# Changing a nanobody's interface with a bacterial FHA domain-containing protein

Target, a bacterial FHA domain-containing protein: MMELHILNKASGDTLGEFALGDSSELIIGRDESCDVRINARSISREHCVIEQVDGEMRIRDMDSRGGTYCDNERINEIRIEDGMEITVGPAVLRFLDSGL

Starting nanobody, numbered sequentially along its chain: QVQLQESGGGLVQAGGSLRLSCTTSGFDVSNYALSWFRQAPGEEREFVGAISADGGRTYYADSVKGRFTISRDNAKNTFYLQMNSLKTEDTAVYYCAAALDIEWRGFPLLDYVYWGQGTQVTVSS

Backbone model:
Amino acid sequence: MMELHILNKASGDTLGEFALGDSSELIIGRDESCDVRINARSISREHCVIEQVDGEMRIRDMDSRGGTYCDNERINEIRIEDGMEITVGPAVLRFLDSGL
Amino acid sequence: QVQLQESGGGLVQAGGSLRLSCTTSGFDVSNYALSWFRQAPGEEREFVGAISADGGRTYYADSVKGRFTISRDNAKNTFYLQMNSLKTEDTAVYYCAAALDIEWRGFPLLDYVYWGQGTQVTVSS
Repeated sequence: MMELHILNKASGDTLGEFALGDSSELIIGRDESCDVRINARSISREHCVIEQVDGEMRIRDMDSRGGTYCDNERINEIRIEDGMEITVGPAVLRFLDSGL
Repeated sequence: QVQLQESGGGLVQAGGSLRLSCTTSGFDVSNYALSWFRQAPGEEREFVGAISADGGRTYYADSVKGRFTISRDNAKNTFYLQMNSLKTEDTAVYYCAAALDIEWRGFPLLDYVYWGQGTQVTVSS
């Protein structure tokens, strides 16, 4: 089961830890309707999305102004893997798969 | 490393003005909710005011509304508290604080995780 840990990019501190379900998408953005709301100027209203596609979890940038980053590289879409960290503005999304 | 440092405190006569600064490092100040708090001797720490992370909204405690103004200068990684029409009850140690403004499905994850060391403001009659 995949967990999402939300971290402060600057400090590395964990702000929250959440289990991800097997269905539906998780929208990340500044808009109050987003599942993860990041209320900062660098974040687009709908910035990126975490989604399950054919049993594979992916994160996809939604044509954001500020970008979605893995290893300091701007991505359009990438498969989520255990231990991966995705940077979205002031936040880091860390993914951990318990394997159970 | 994230650091916040207040400056600009001092002694001022009632009715006077003073501007406090909070200089930040280790983060982009425009991505954080930034706040001022104060603590008078023998009292609990009190919220003074805040500016939202998305850059447009300011909030003030009723006791300072209309007299105090929060602003920021992102080029200098600094935000300010302009204090006008000061009263003796404004005497306190003033602290700046920062928190990311993040929610999980409407549940706020805010915790003021970074605090300055404080600067003394003393208002004499």

All structures and binding outcomes here are computational predictions, not measurements.

## CDR3 and the target's strands

With W104S installed, the nanobody is predicted to be a far inferior binder. Its W104, in CDR3, rests against target F18, L26 and V36, whereas the serine variant cannot be placed reliably on the target. Serine is probably too small and polar to cover this hydrophobic patch. The starting design remains the parent, the best design so far, on which the next trial builds.

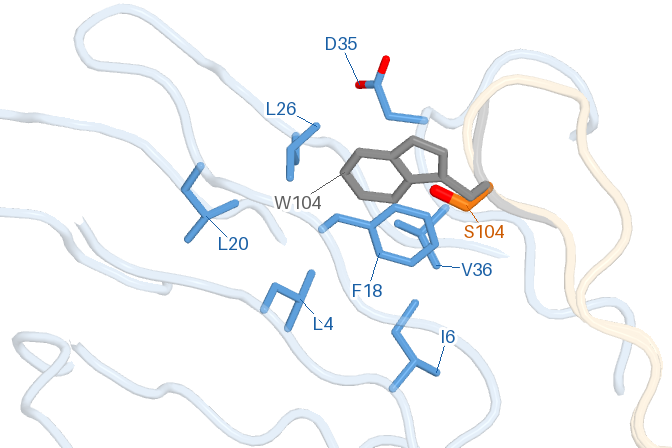
W104S near target F18, L26 and V36, with the old side chain gray, the new one orange and target residues blue. These views use one predicted model apiece and draw its polar contacts as dashes; the text counts only contacts that most of the models share.

Consider Y32N, I102E, E103D and Y114K together. Predicted affinity is greatly lowered, and the parent stays. In the parent, Y32 and Y114 hydrogen-bond to target N8, I102 touches target I6 and I38, and E103 forms a salt bridge with target R37. The variant finds no dependable binding position. Burying a charge at 102 is one plausible cause among the four changes.

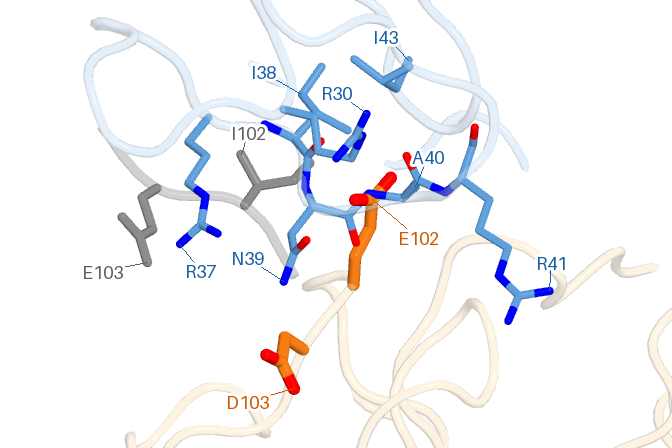
I102E and E103D laid onto the parent's pose, near target R37, I38 and N39.

## The target's N39–S42 loop and its neighbours

Modelled binding, given S30D, N31D, A53S and D101E, rises. In CDR1, D30 turns a glancing contact with target R41 into packing, a backbone hydrogen bond and a salt bridge, while D31 adds a bond to the backbone of target S42. In CDR2, S53 gains a bond to the backbone of target N39, and CDR3's E101 keeps the existing bonds to that residue. The richer polar network probably helps, though no single change can take the credit. All four carry forward.

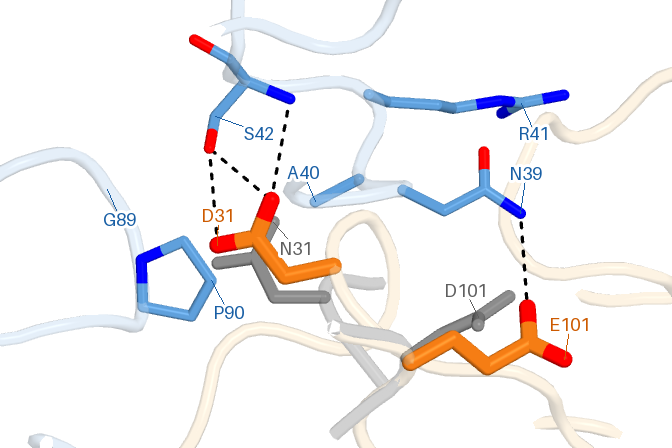
N31D and D101E beside target N39, A40, R41 and S42.

If D30Q and I102F are introduced, the predicted verdict is improvement. Q30 gives up the salt bridge to target R41 but keeps its packing and backbone bond. F102 holds on to target I6 and trades I38 for L15, G16 and V36, while binder R57 gains a salt bridge to target E32. The ring's wider hydrophobic reach may outweigh the lost interactions. This variant becomes the parent.

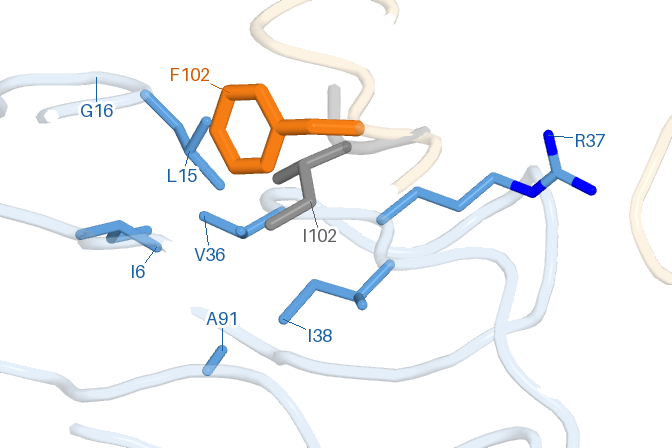
I102F among target I6, L15, G16 and V36.

Pairing D31S with S53T seems to diminish computed affinity sharply. Binder D31 lies against target A40 and hydrogen-bonds to R41 and S42, but the shorter serine only grazes that loop. T53 preserves the bond to target N39, so suspicion falls mainly on position 31. Neither change is kept.

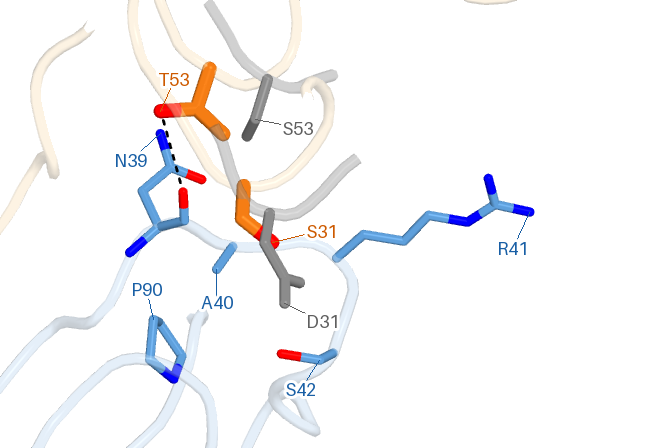
D31S and S53T beside target N39, A40, R41 and S42.

## Around target N8, L15 and P90

With R57S, L100F, R105G and D111E installed, the nanobody is expected to bind far more weakly. S57 loses the salt bridge to target E32, and E111 loses hydrogen bonds to target N8 and S11. Position 105 remains marginal. F100 reaches more of the target's hydrophobic residues, including I6, L15 and I38, but this apparently does not compensate. The parent stands.

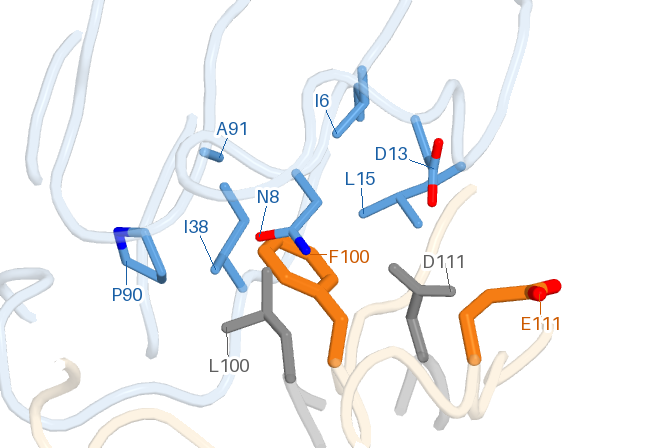
L100F and D111E near target I6, N8, L15 and P90.

Consider D111K. Relative to the parent, predicted affinity is neither clearly raised nor lowered. Binder D111 bonds to target N8 and S11 but sits near the like-charged target D13. Lysine removes that repulsion and bonds to the backbone of target T14 instead, while nearby packing on target L15 is lost. Gains and losses may cancel, and the change is not adopted.

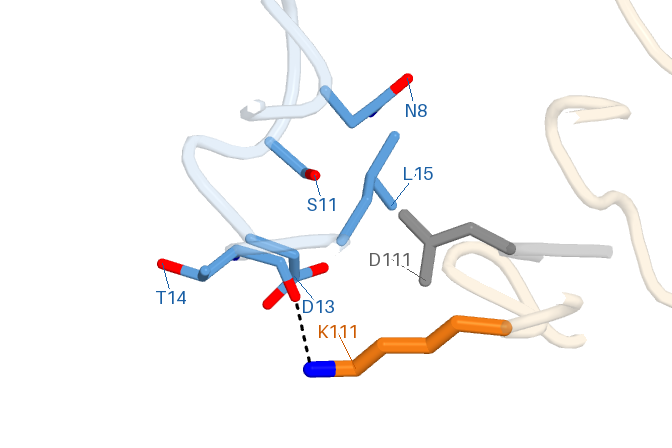
D111K near target N8, S11, D13 and T14.

Predicted binding, given Y32R, drops steeply. Binder Y32 only brushes target A10, and arginine finds no lasting partner, so direct contacts explain little. However, neighbouring Q30 and D31 lose hydrogen bonds to target R41 and S42, suggesting that the tyrosine helps position CDR1. Y32 stays.

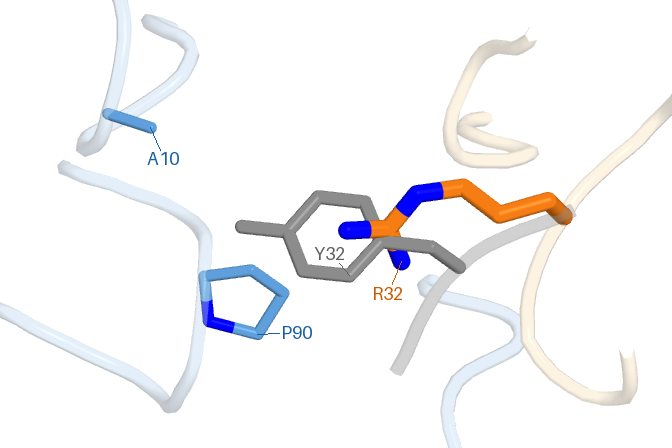
Y32R near target A10 and P90.

If Q30D, R105G, D111R and V113T are introduced, the computed verdict is severe impairment. D30 loses the backbone bond to target R41 without recovering its earlier salt bridge. R111 exchanges bonds to target N8 and S11 for one to T14, and T113 loses valine's packing against target A10 and S11. G105 gains a backbone bond to target D35, but the scattered losses seem to dominate. The set is discarded.

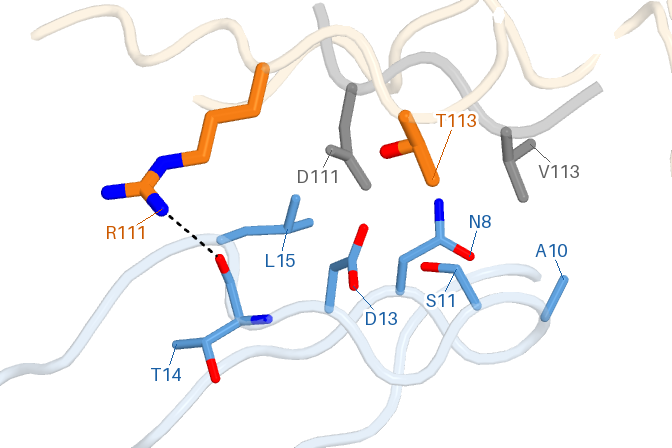
D111R and V113T near target N8, A10, S11 and T14.

## Across the three CDRs

Combining D31I, F102M, W104R and D111S appears to diminish modelled affinity greatly. No trustworthy complex emerges, so the new contacts are unknown. The changes remove both D31's hydrogen-bonding side chain and the aromatic rings that cover target I6, V36 and F18, which could loosen both regions at once. The parent is retained.

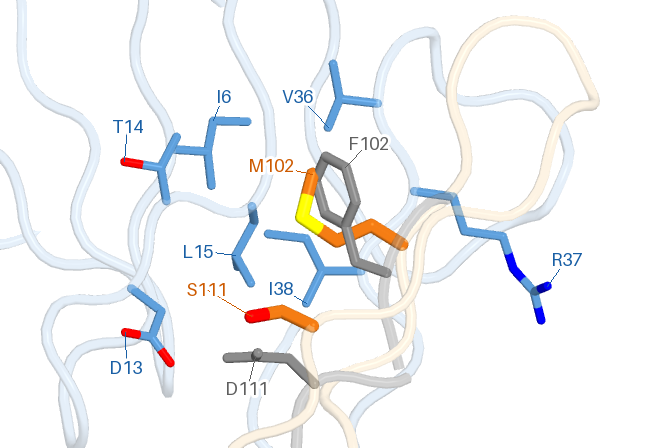
F102M and D111S near target I6, D13, L15 and V36.

With only D31I and D111S installed, the nanobody is predicted to be an inferior binder. I31 cannot reproduce aspartate's bonds to target R41 and S42, although S111 still bonds to target N8. The nanobody shifts, and its Q30 and S53 also lose bonds to the target loop. The decline is milder than in the previous trial, implying that F102M, W104R or both added harm there. This pair is also dropped.

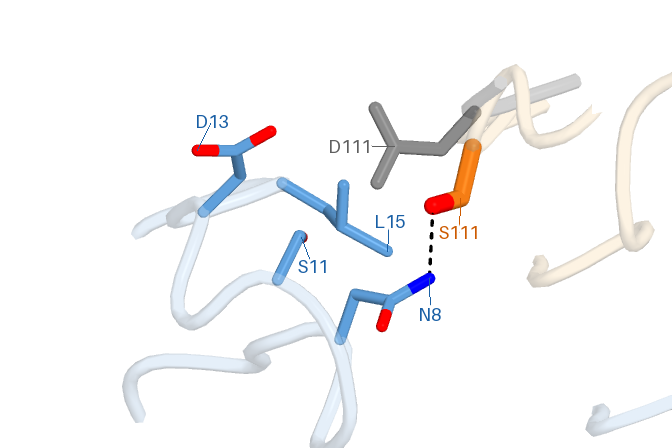
D111S near target N8, S11, D13 and L15.

Consider F102D. Expected affinity falls far below that of the parent, which is kept. Phenylalanine nestles among target I6, L15, G16 and V36, while the aspartate variant has no convincing placement. A carboxylate would probably shed its water here without finding a polar partner in return.

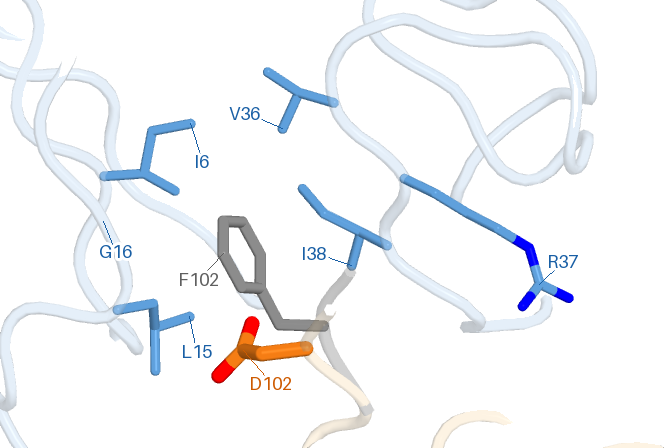
F102D laid onto the parent's pose, among target I6, L15, G16 and V36.

Computed binding, given D54T and L109V, stays about level. In CDR2, T54 gains a hydrogen bond to target N39, while in CDR3 the shorter V109 nearly loses touch with target L15. The effects may offset each other, or both may be small. Neither change carries forward.

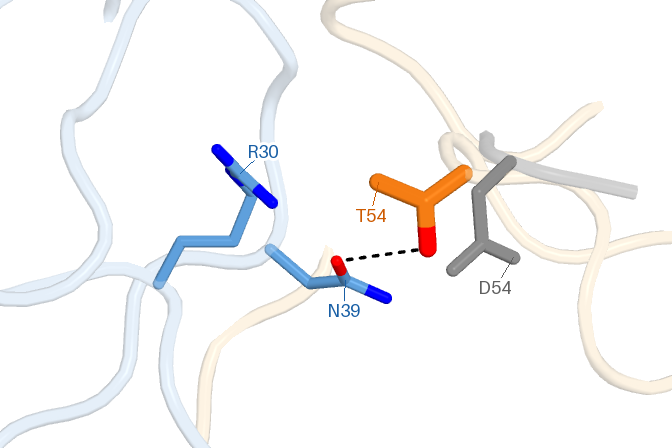
D54T near target R30 and N39.

## Along CDR3

If D111L is introduced, the predicted verdict is improvement. Leucine gives up the hydrogen bonds to target N8 and S11, but removes the charge beside target D13 and settles against I6 and L15. Binder F102 also gains contact with target I38. Since lysine relieved the same repulsion without a net benefit, hydrophobic fit is the likelier explanation. L111 joins the parent.

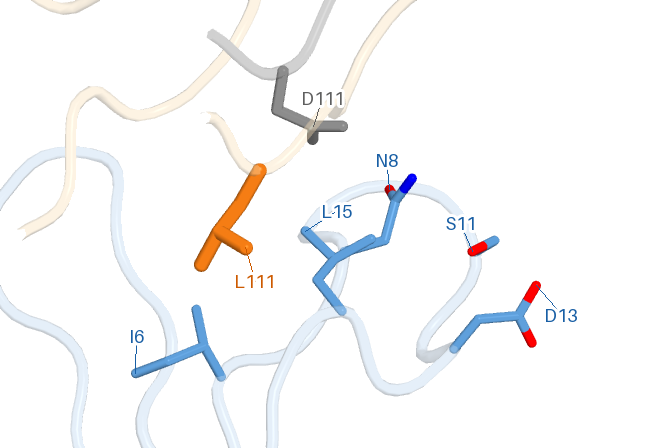
D111L near target I6, N8, D13 and L15.

W104F with V113D seems to weaken predicted affinity markedly. The smaller ring at 104 retains target F18 and V36 but no longer reaches A19 and L20. D113 hydrogen-bonds to target N8, yet brings a negative charge close to target D13. Either change could be responsible, and both are set aside.

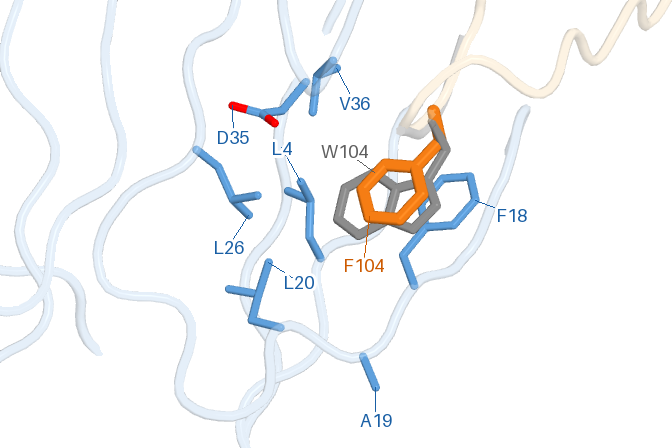
W104F near target F18, A19, L20 and V36.

With E101T and F102M installed, the nanobody is modelled as a much poorer binder. T101 keeps only the backbone bond to target N39. M102 still touches target I6 and I38 and adds A91, but loses F18 and V36. The nanobody also moves, breaking Q30's bonds to target R41. Hydrophobicity alone may not suffice at 102, though this trial cannot separate the changes. The parent stays.

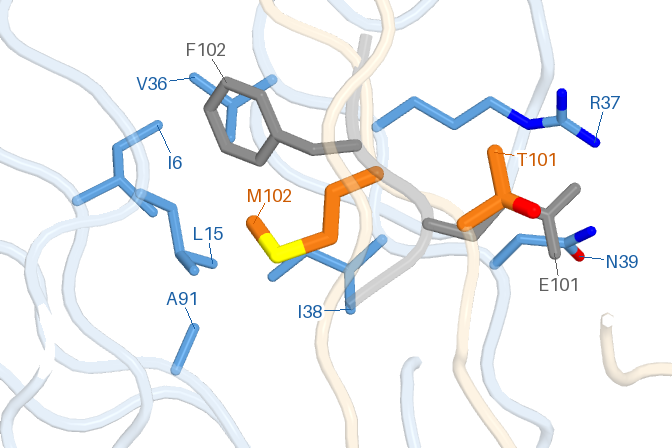
F102M and E101T near target I6, V36, I38 and N39.

Consider R57S and E103R. Predicted affinity is about the same as the parent's. R103 replaces a salt bridge to target R37 with a like-charge pairing, but keeps its backbone bond and packing there and gains a bond to the backbone of target E32. S57 meanwhile removes another positive charge near target R37, which may compensate. The parent is unchanged.

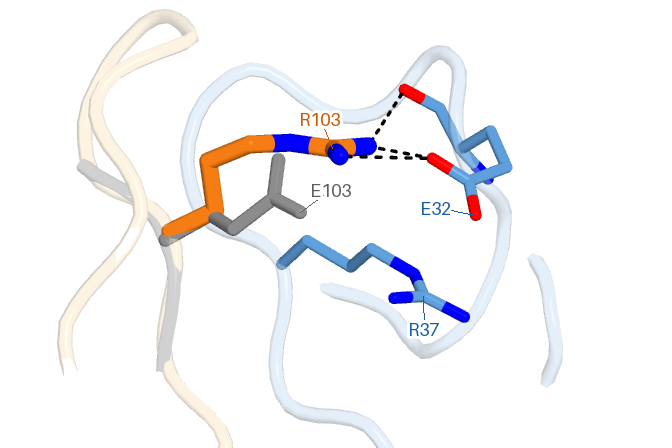
E103R beside target E32 and R37.

## The whole interface

The best design overall carries S30Q, N31D, A53S, D101E, I102F and D111L, and is predicted to bind far better than the starting nanobody.

Its sequence: QVQLQESGGGLVQAGGSLRLSCTTSGFDVQDYALSWFRQAPGEEREFVGAISSDGGRTYYADSVKGRFTISRDNAKNTFYLQMNSLKTEDTAVYYCAAALEFEWRGFPLLLYVYWGQGTQVTVSS

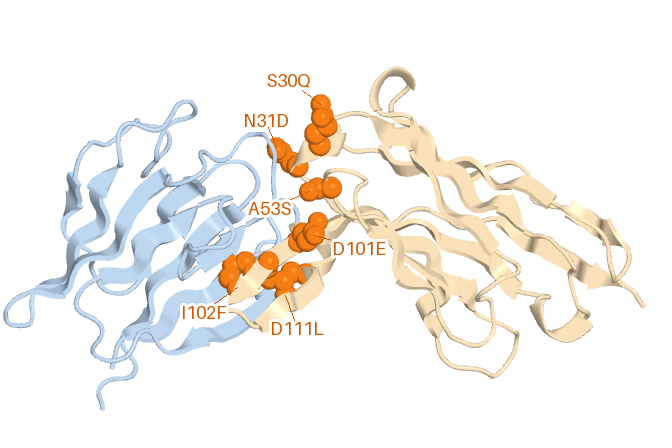
The final complex, with the target pale blue, the binder pale orange and side chains that differ from the start as orange spheres.

The predictions favor large hydrophobic side chains in CDR3: tryptophan at 104 against target F18 and V36, phenylalanine at 102 against target I6 and I38, and leucine at 111 against target I6 and L15. Alongside them, binder positions 101, 103 and 105 make backbone hydrogen bonds to target N39, R37 and D35. The salt bridge at 103 appears dispensable, at least when R57S accompanies its loss.

At the target's N39–S42 loop, they favor polar partners, with binder D31 supported by Q30, S53 and E101, and Y32 retained next door. They argue against serine at 104, negative charge at 102 and arginine at 32. Less certainly, because the changes came in groups, they also discourage giving up D31's hydrogen bonds, shrinking the aromatic side chains at 102 and 104, or placing an acidic residue beside target D13.